# A nanobody against a DUF596 protein

One tyrosine on a helix of the target touches both CDR3 and the framework of our starting nanobody. That target is a DUF596 domain-containing protein from Pasteurella testudinis. Nothing here was assayed: every structure and every effect on binding comes from a model.

Target: MKKIKMDILAKSKGRTFIFLFNYFQQSYGCIEDNPRIKDLFLDFIVELMDKGELRLAYKGEYLIGSHREQVDTLKKAWPTHYNEDDPLFDIDNLWWYAYAPAGPVWIYENGDLIWECPA

Starting nanobody: QVQLVESGGGLVQAGGSLRLSCAASRRTSRFNFVAWFRQAPGKEREFVAKIRSKDGRTTYGDSVKGRFTISRDNAEYLVYLQMDSLKPEDTAVYYCAAEVSLNEDDPFDFEVYWGQGTQVTVSS

Numbering is sequential along each chain. Each step mutates the parent, the best binder so far, and is compared with it.

## Phenylalanine 108 to asparagine, phenylalanine 110 to glycine

Does this variant bind more tightly than the parent?

Prediction: No, binding is weaker.

These CDR3 rings cover the target's Ile18, Phe19, Asn22, Tyr23 and Gln26. Asn108 packs only against target Phe19, and Gly110 hardly makes contact, so lost coverage probably explains the decline.

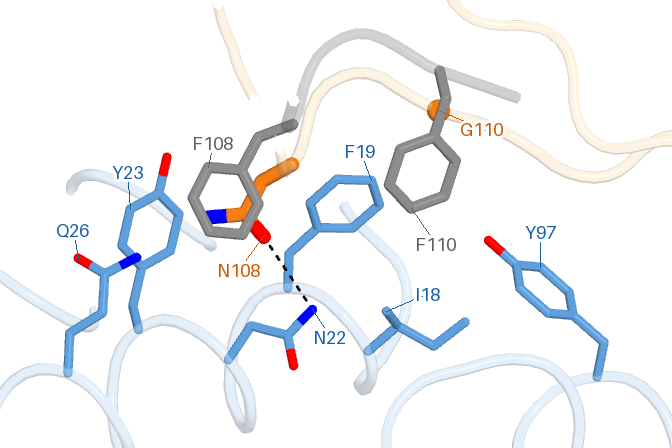
Asn108 and Gly110 near target Phe19 and Tyr23, with old side chains gray, new ones orange and target residues blue. Only one of the repeated predictions is pictured each time, with dashes for its possible hydrogen bonds; only those that persist from model to model count as bonds in the text.

## Phenylalanine 110 to alanine, valine 112 to phenylalanine

Do these CDR3 mutations damage the interface?

Prediction: No, binding likely benefits.

Ala110 gives up packing and a backbone hydrogen bond to target Arg15. But where valine reached only the target's Tyr97, Phe112 also meets Leu94, a hydrophobic partner that plausibly repays the loss. Both mutations carry forward.

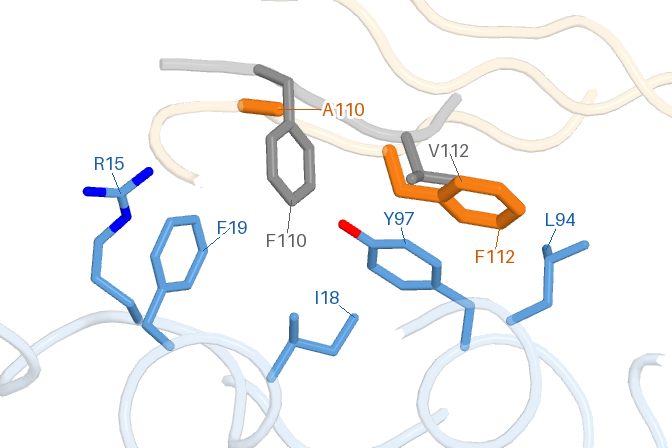
Ala110 and Phe112 with target Phe19, Leu94 and Tyr97.

## Arginine 52 to phenylalanine, phenylalanine 112 to lysine

Does this pair loosen the binder's hold?

Prediction: Yes, greatly.

The model finds no reliable bound arrangement. The parent's Arg52, in CDR2, has no stable contact to lose, so suspicion falls on putting a charge where Phe112 meets target Leu94 and Tyr97.

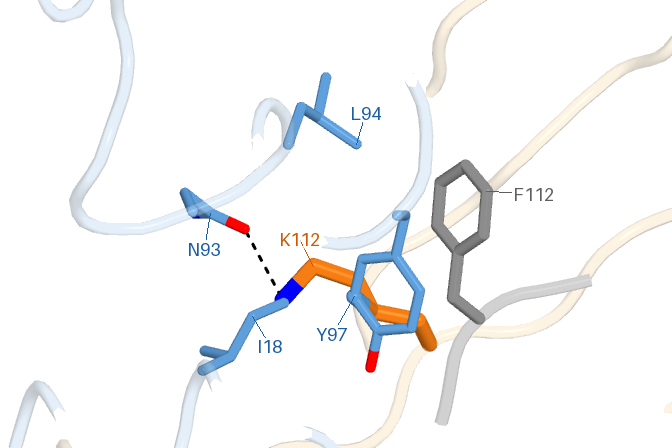
Phenylalanine 112 to lysine, near target Leu94 and Tyr97.

## Glutamate 99 to aspartate, alanine 110 to phenylalanine

Would you call this binder stronger or weaker?

Prediction: Neither; it is comparable.

In CDR3, the shorter Asp99 loses hydrogen bonds to target Asn93 and Tyr97, while Phe110 regains target Arg15 and Phe19. The effects may cancel, and the parent stays.

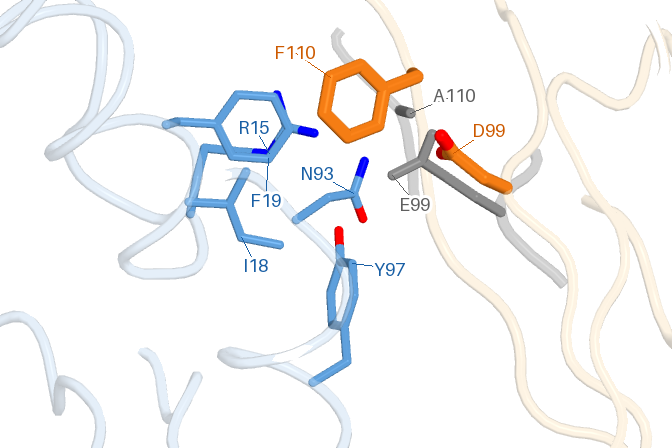
Asp99 and Phe110 with target Arg15, Phe19, Asn93 and Tyr97.

## Phenylalanine 33 to leucine, lysine 50 to serine

Should we prioritize this variant?

Prediction: No, binding falls sharply.

Leu33, in CDR1, keeps target Leu94 but loses Asn93. Ser50, in CDR2, no longer reaches that leucine. Shrinking both side chains probably leaves this patch poorly filled.

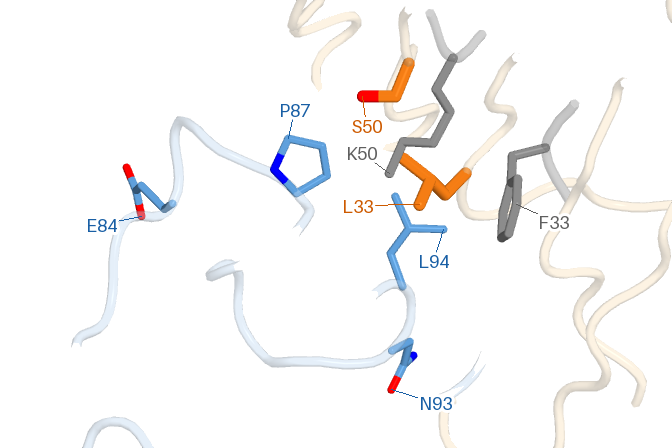
Leu33 and Ser50 near target Pro87, Asn93 and Leu94.

## Phenylalanine 33 to tyrosine, arginine 52 to lysine

What effect should we expect on binding?

Prediction: Binding is enhanced.

Tyr33 keeps the ring's packing and adds a hydrogen bond to target Asn93, whose amide suits a hydroxyl. Lys52 forms a salt bridge with the target's loop residue Glu84, where arginine had no lasting partner. Either could help, and both enter the parent.

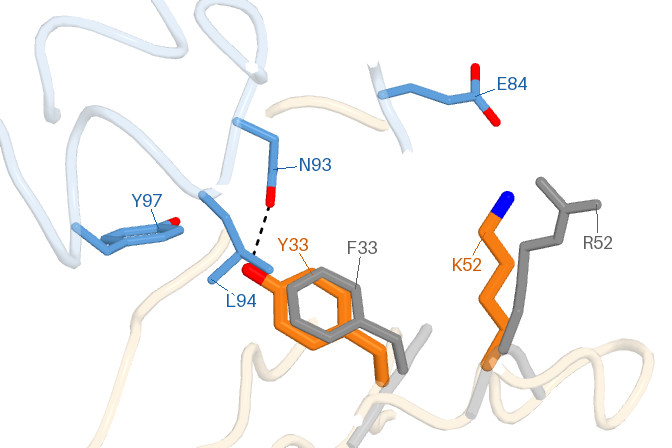
Tyr33 and Lys52 with target Glu84, Asn93 and Leu94.

## Tyrosine 33 to arginine, phenylalanine 112 to leucine

Is binding tighter after these mutations?

Prediction: No, it is far weaker.

Both rings flanking target Leu94 disappear, and no convincing complex emerges. With no new contacts to inspect, we cannot divide the blame.

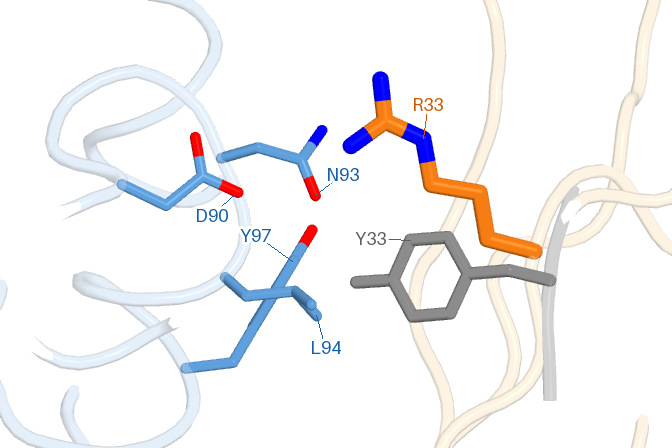
Tyrosine 33 to arginine, near target Asn93 and Leu94.

## Tyrosine 33 to asparagine, alanine 110 to leucine

Does the interface suffer here?

Prediction: Yes, binding likely suffers badly.

Asn33 is polar but apparently too short, only grazing target Asn93 and leaving Leu94. Leu110, like alanine, adds little contact. The binder's Glu99 also loses target Tyr97.

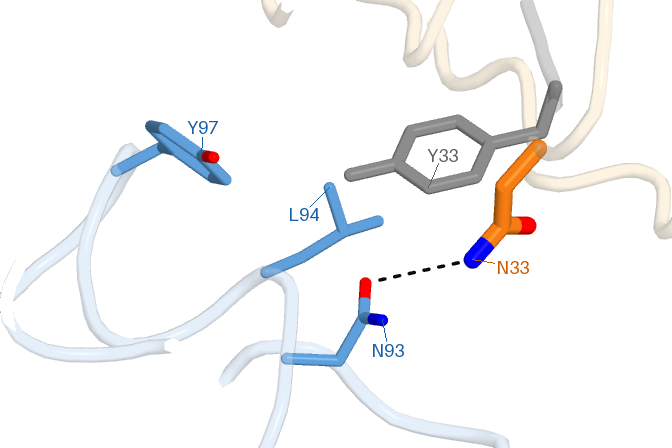
Tyrosine 33 to asparagine, beside target Asn93 and Leu94.

## Tyrosine 33 to phenylalanine, phenylalanine 108 to leucine

Is the hold reduced?

Prediction: Yes, it is.

Without the hydroxyl, Phe33 retains target Leu94 but loses Asn93. Leu108 keeps target Asn22 and trades Phe19 for Tyr23. The missing hydrogen bond and the missing ring could both contribute.

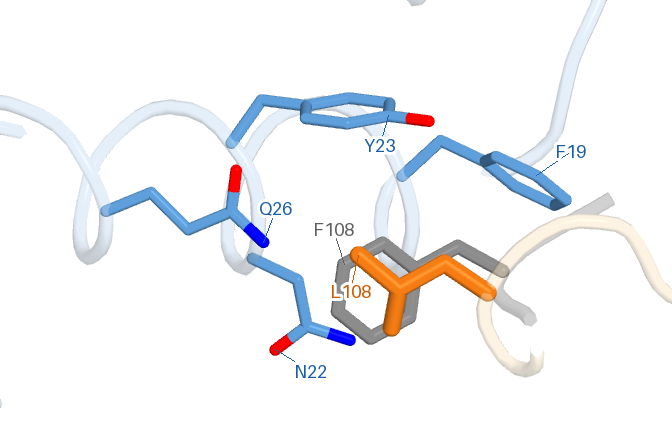
Phenylalanine 108 to leucine, near target Phe19, Asn22 and Tyr23.

## Tyrosine 33 to phenylalanine, phenylalanine 112 to isoleucine

Stronger or weaker?

Prediction: Much weaker.

Phe33 packs against target Asp92, Leu94 and Tyr97 but forfeits the hydrogen bond. Ile112 touches only target Tyr97, as valine did. The previous step shares Phe33 and falls less, suggesting that position 112 needs a ring's reach.

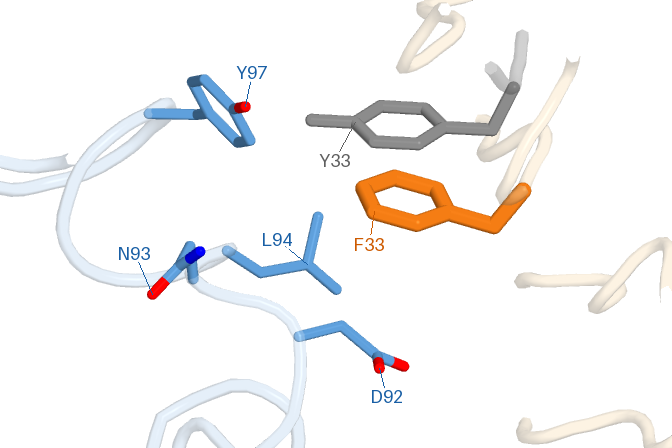
Tyrosine 33 to phenylalanine, among target Asp92, Asn93, Leu94 and Tyr97.

## Tyrosine 33 to leucine, phenylalanine 108 to aspartate

Does this pair deserve priority?

Prediction: No, binding drops steeply.

Leu33 holds target Leu94 but cannot hydrogen-bond to Asn93. Asp108 gives up packing against target Phe19 and Asn22; a small carboxylate is probably a poor match for this partly aromatic surface.

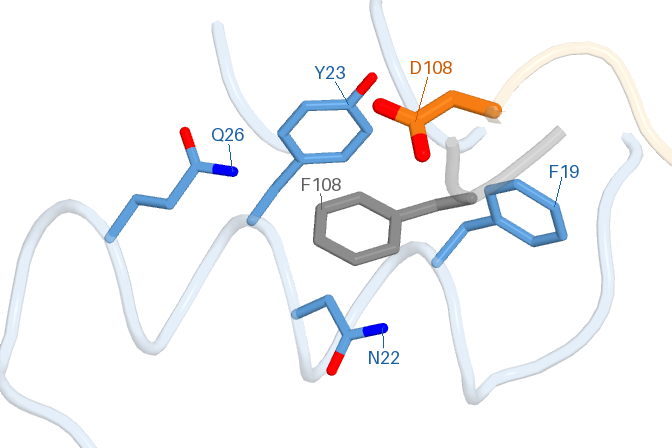
Phenylalanine 108 to aspartate, near target Phe19 and Asn22.

## Aspartate 106 to proline, phenylalanine 108 to tryptophan

What should these mutations do to binding?

Prediction: They enhance it.

Pro106 surrenders packing on target Phe19 and a hydrogen bond to Tyr23, though it may stiffen CDR3. The larger Trp108 extends from target Phe19 and Asn22 to Tyr23 and Gln26. That breadth is a plausible cause, but the mutations arrive together, and both are kept.

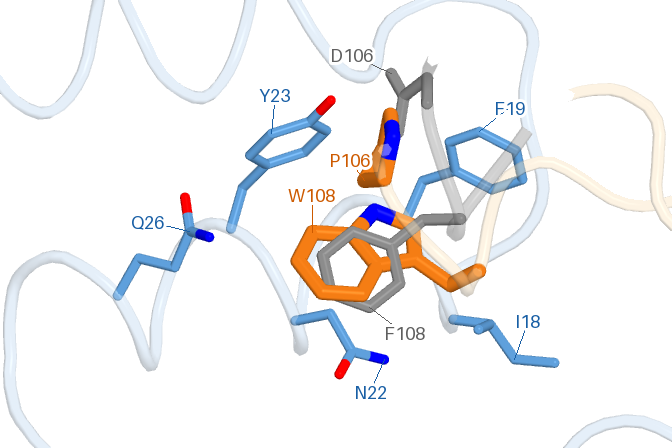
Pro106 and Trp108 with target Phe19, Asn22, Tyr23 and Gln26.

## Tyrosine 33 to phenylalanine, tryptophan 108 to aspartate

Does this variant bind more tightly?

Prediction: No, more weakly.

Phe33 preserves the packing but not the bond to target Asn93. Asp108 merely brushes the helix that tryptophan covered, and binder Asp109 slips off target Phe19. Again, lost coverage looks costly.

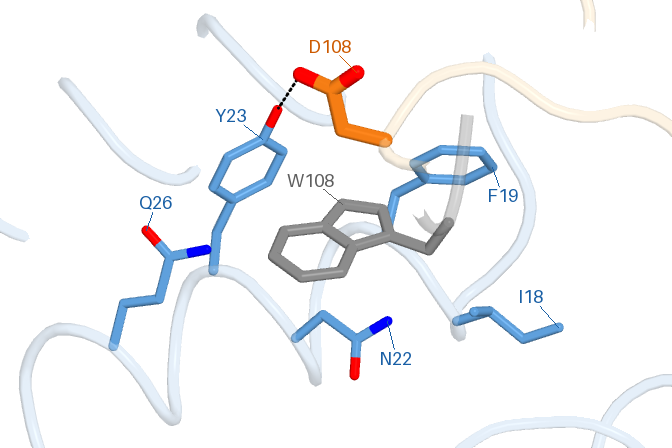
Tryptophan 108 to aspartate, near target Phe19, Tyr23 and Gln26.

## Tyrosine 33 to glutamine, glutamate 99 to threonine

Do these mutations harm the interface?

Prediction: Yes, binding likely suffers.

Gln33 still hydrogen-bonds to target Asn93 and touches Leu94, but lacks a ring. Thr99 loses glutamate's bonds to target Asn93 and Tyr97. Keeping one hydrogen bond here seems insufficient.

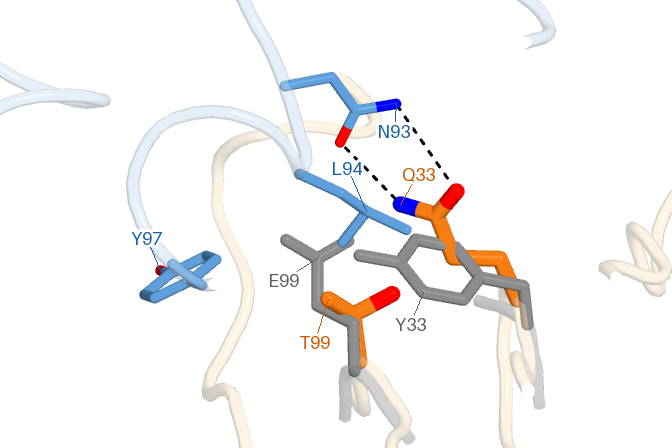
Gln33 and Thr99 with target Asn93, Leu94 and Tyr97.

## Glutamate 99 to methionine, tryptophan 108 to valine

Does the grip weaken?

Prediction: Yes, drastically.

Met99 packs against target Tyr97 but makes neither of glutamate's hydrogen bonds. Val108 exchanges tryptophan's broad packing for a backbone hydrogen bond to target Arg15, apparently a poor trade.

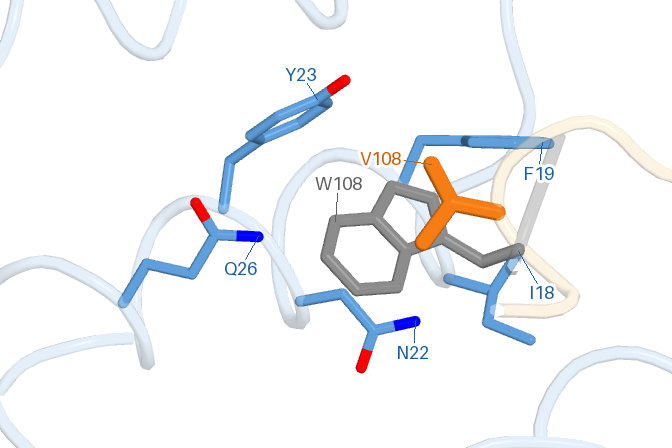
Tryptophan 108 to valine, near target Phe19, Asn22, Tyr23 and Gln26.

## What the target asks of a binder

The best design combines Tyr33, Lys52, Pro106, Trp108, Ala110 and Phe112. Its modelled interface is confident, and it is predicted to bind far better than the start.

Final nanobody: QVQLVESGGGLVQAGGSLRLSCAASRRTSRFNYVAWFRQAPGKEREFVAKIKSKDGRTTYGDSVKGRFTISRDNAEYLVYLQMDSLKPEDTAVYYCAAEVSLNEDPPWDAEFYWGQGTQVTVSS

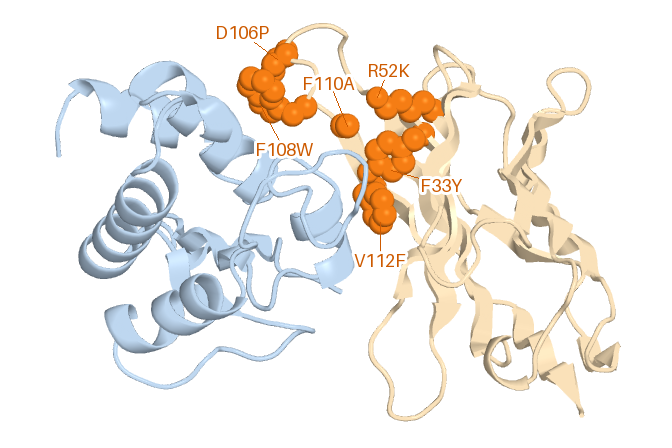
The final complex, target pale blue and binder pale orange, with side chains that differ from the start as orange spheres.

The predictions favor three aromatic anchors: Tyr33 packing on target Leu94 and hydrogen-bonding to Asn93, Phe112 spanning target Leu94 and Tyr97, and Trp108 covering target Phe19, Asn22, Tyr23 and Gln26. Position 110 can be small.

Around these, the favored design has Glu99 bonding to target Asn93 and Tyr97, while Lys52, Arg57 and Asp109 pair with target Glu84, Asp85 and Arg15, respectively. Framework residues Phe37, Arg45, Phe47 and Trp114, never mutated here, together engage target Pro87, Ala98 and Tyr99.

Every mutation was tried in a pair, so individual credit remains an inference. Still, the predictions argue against replacing the three rings with aliphatic, small polar or charged side chains, and against dropping the hydroxyl of Tyr33.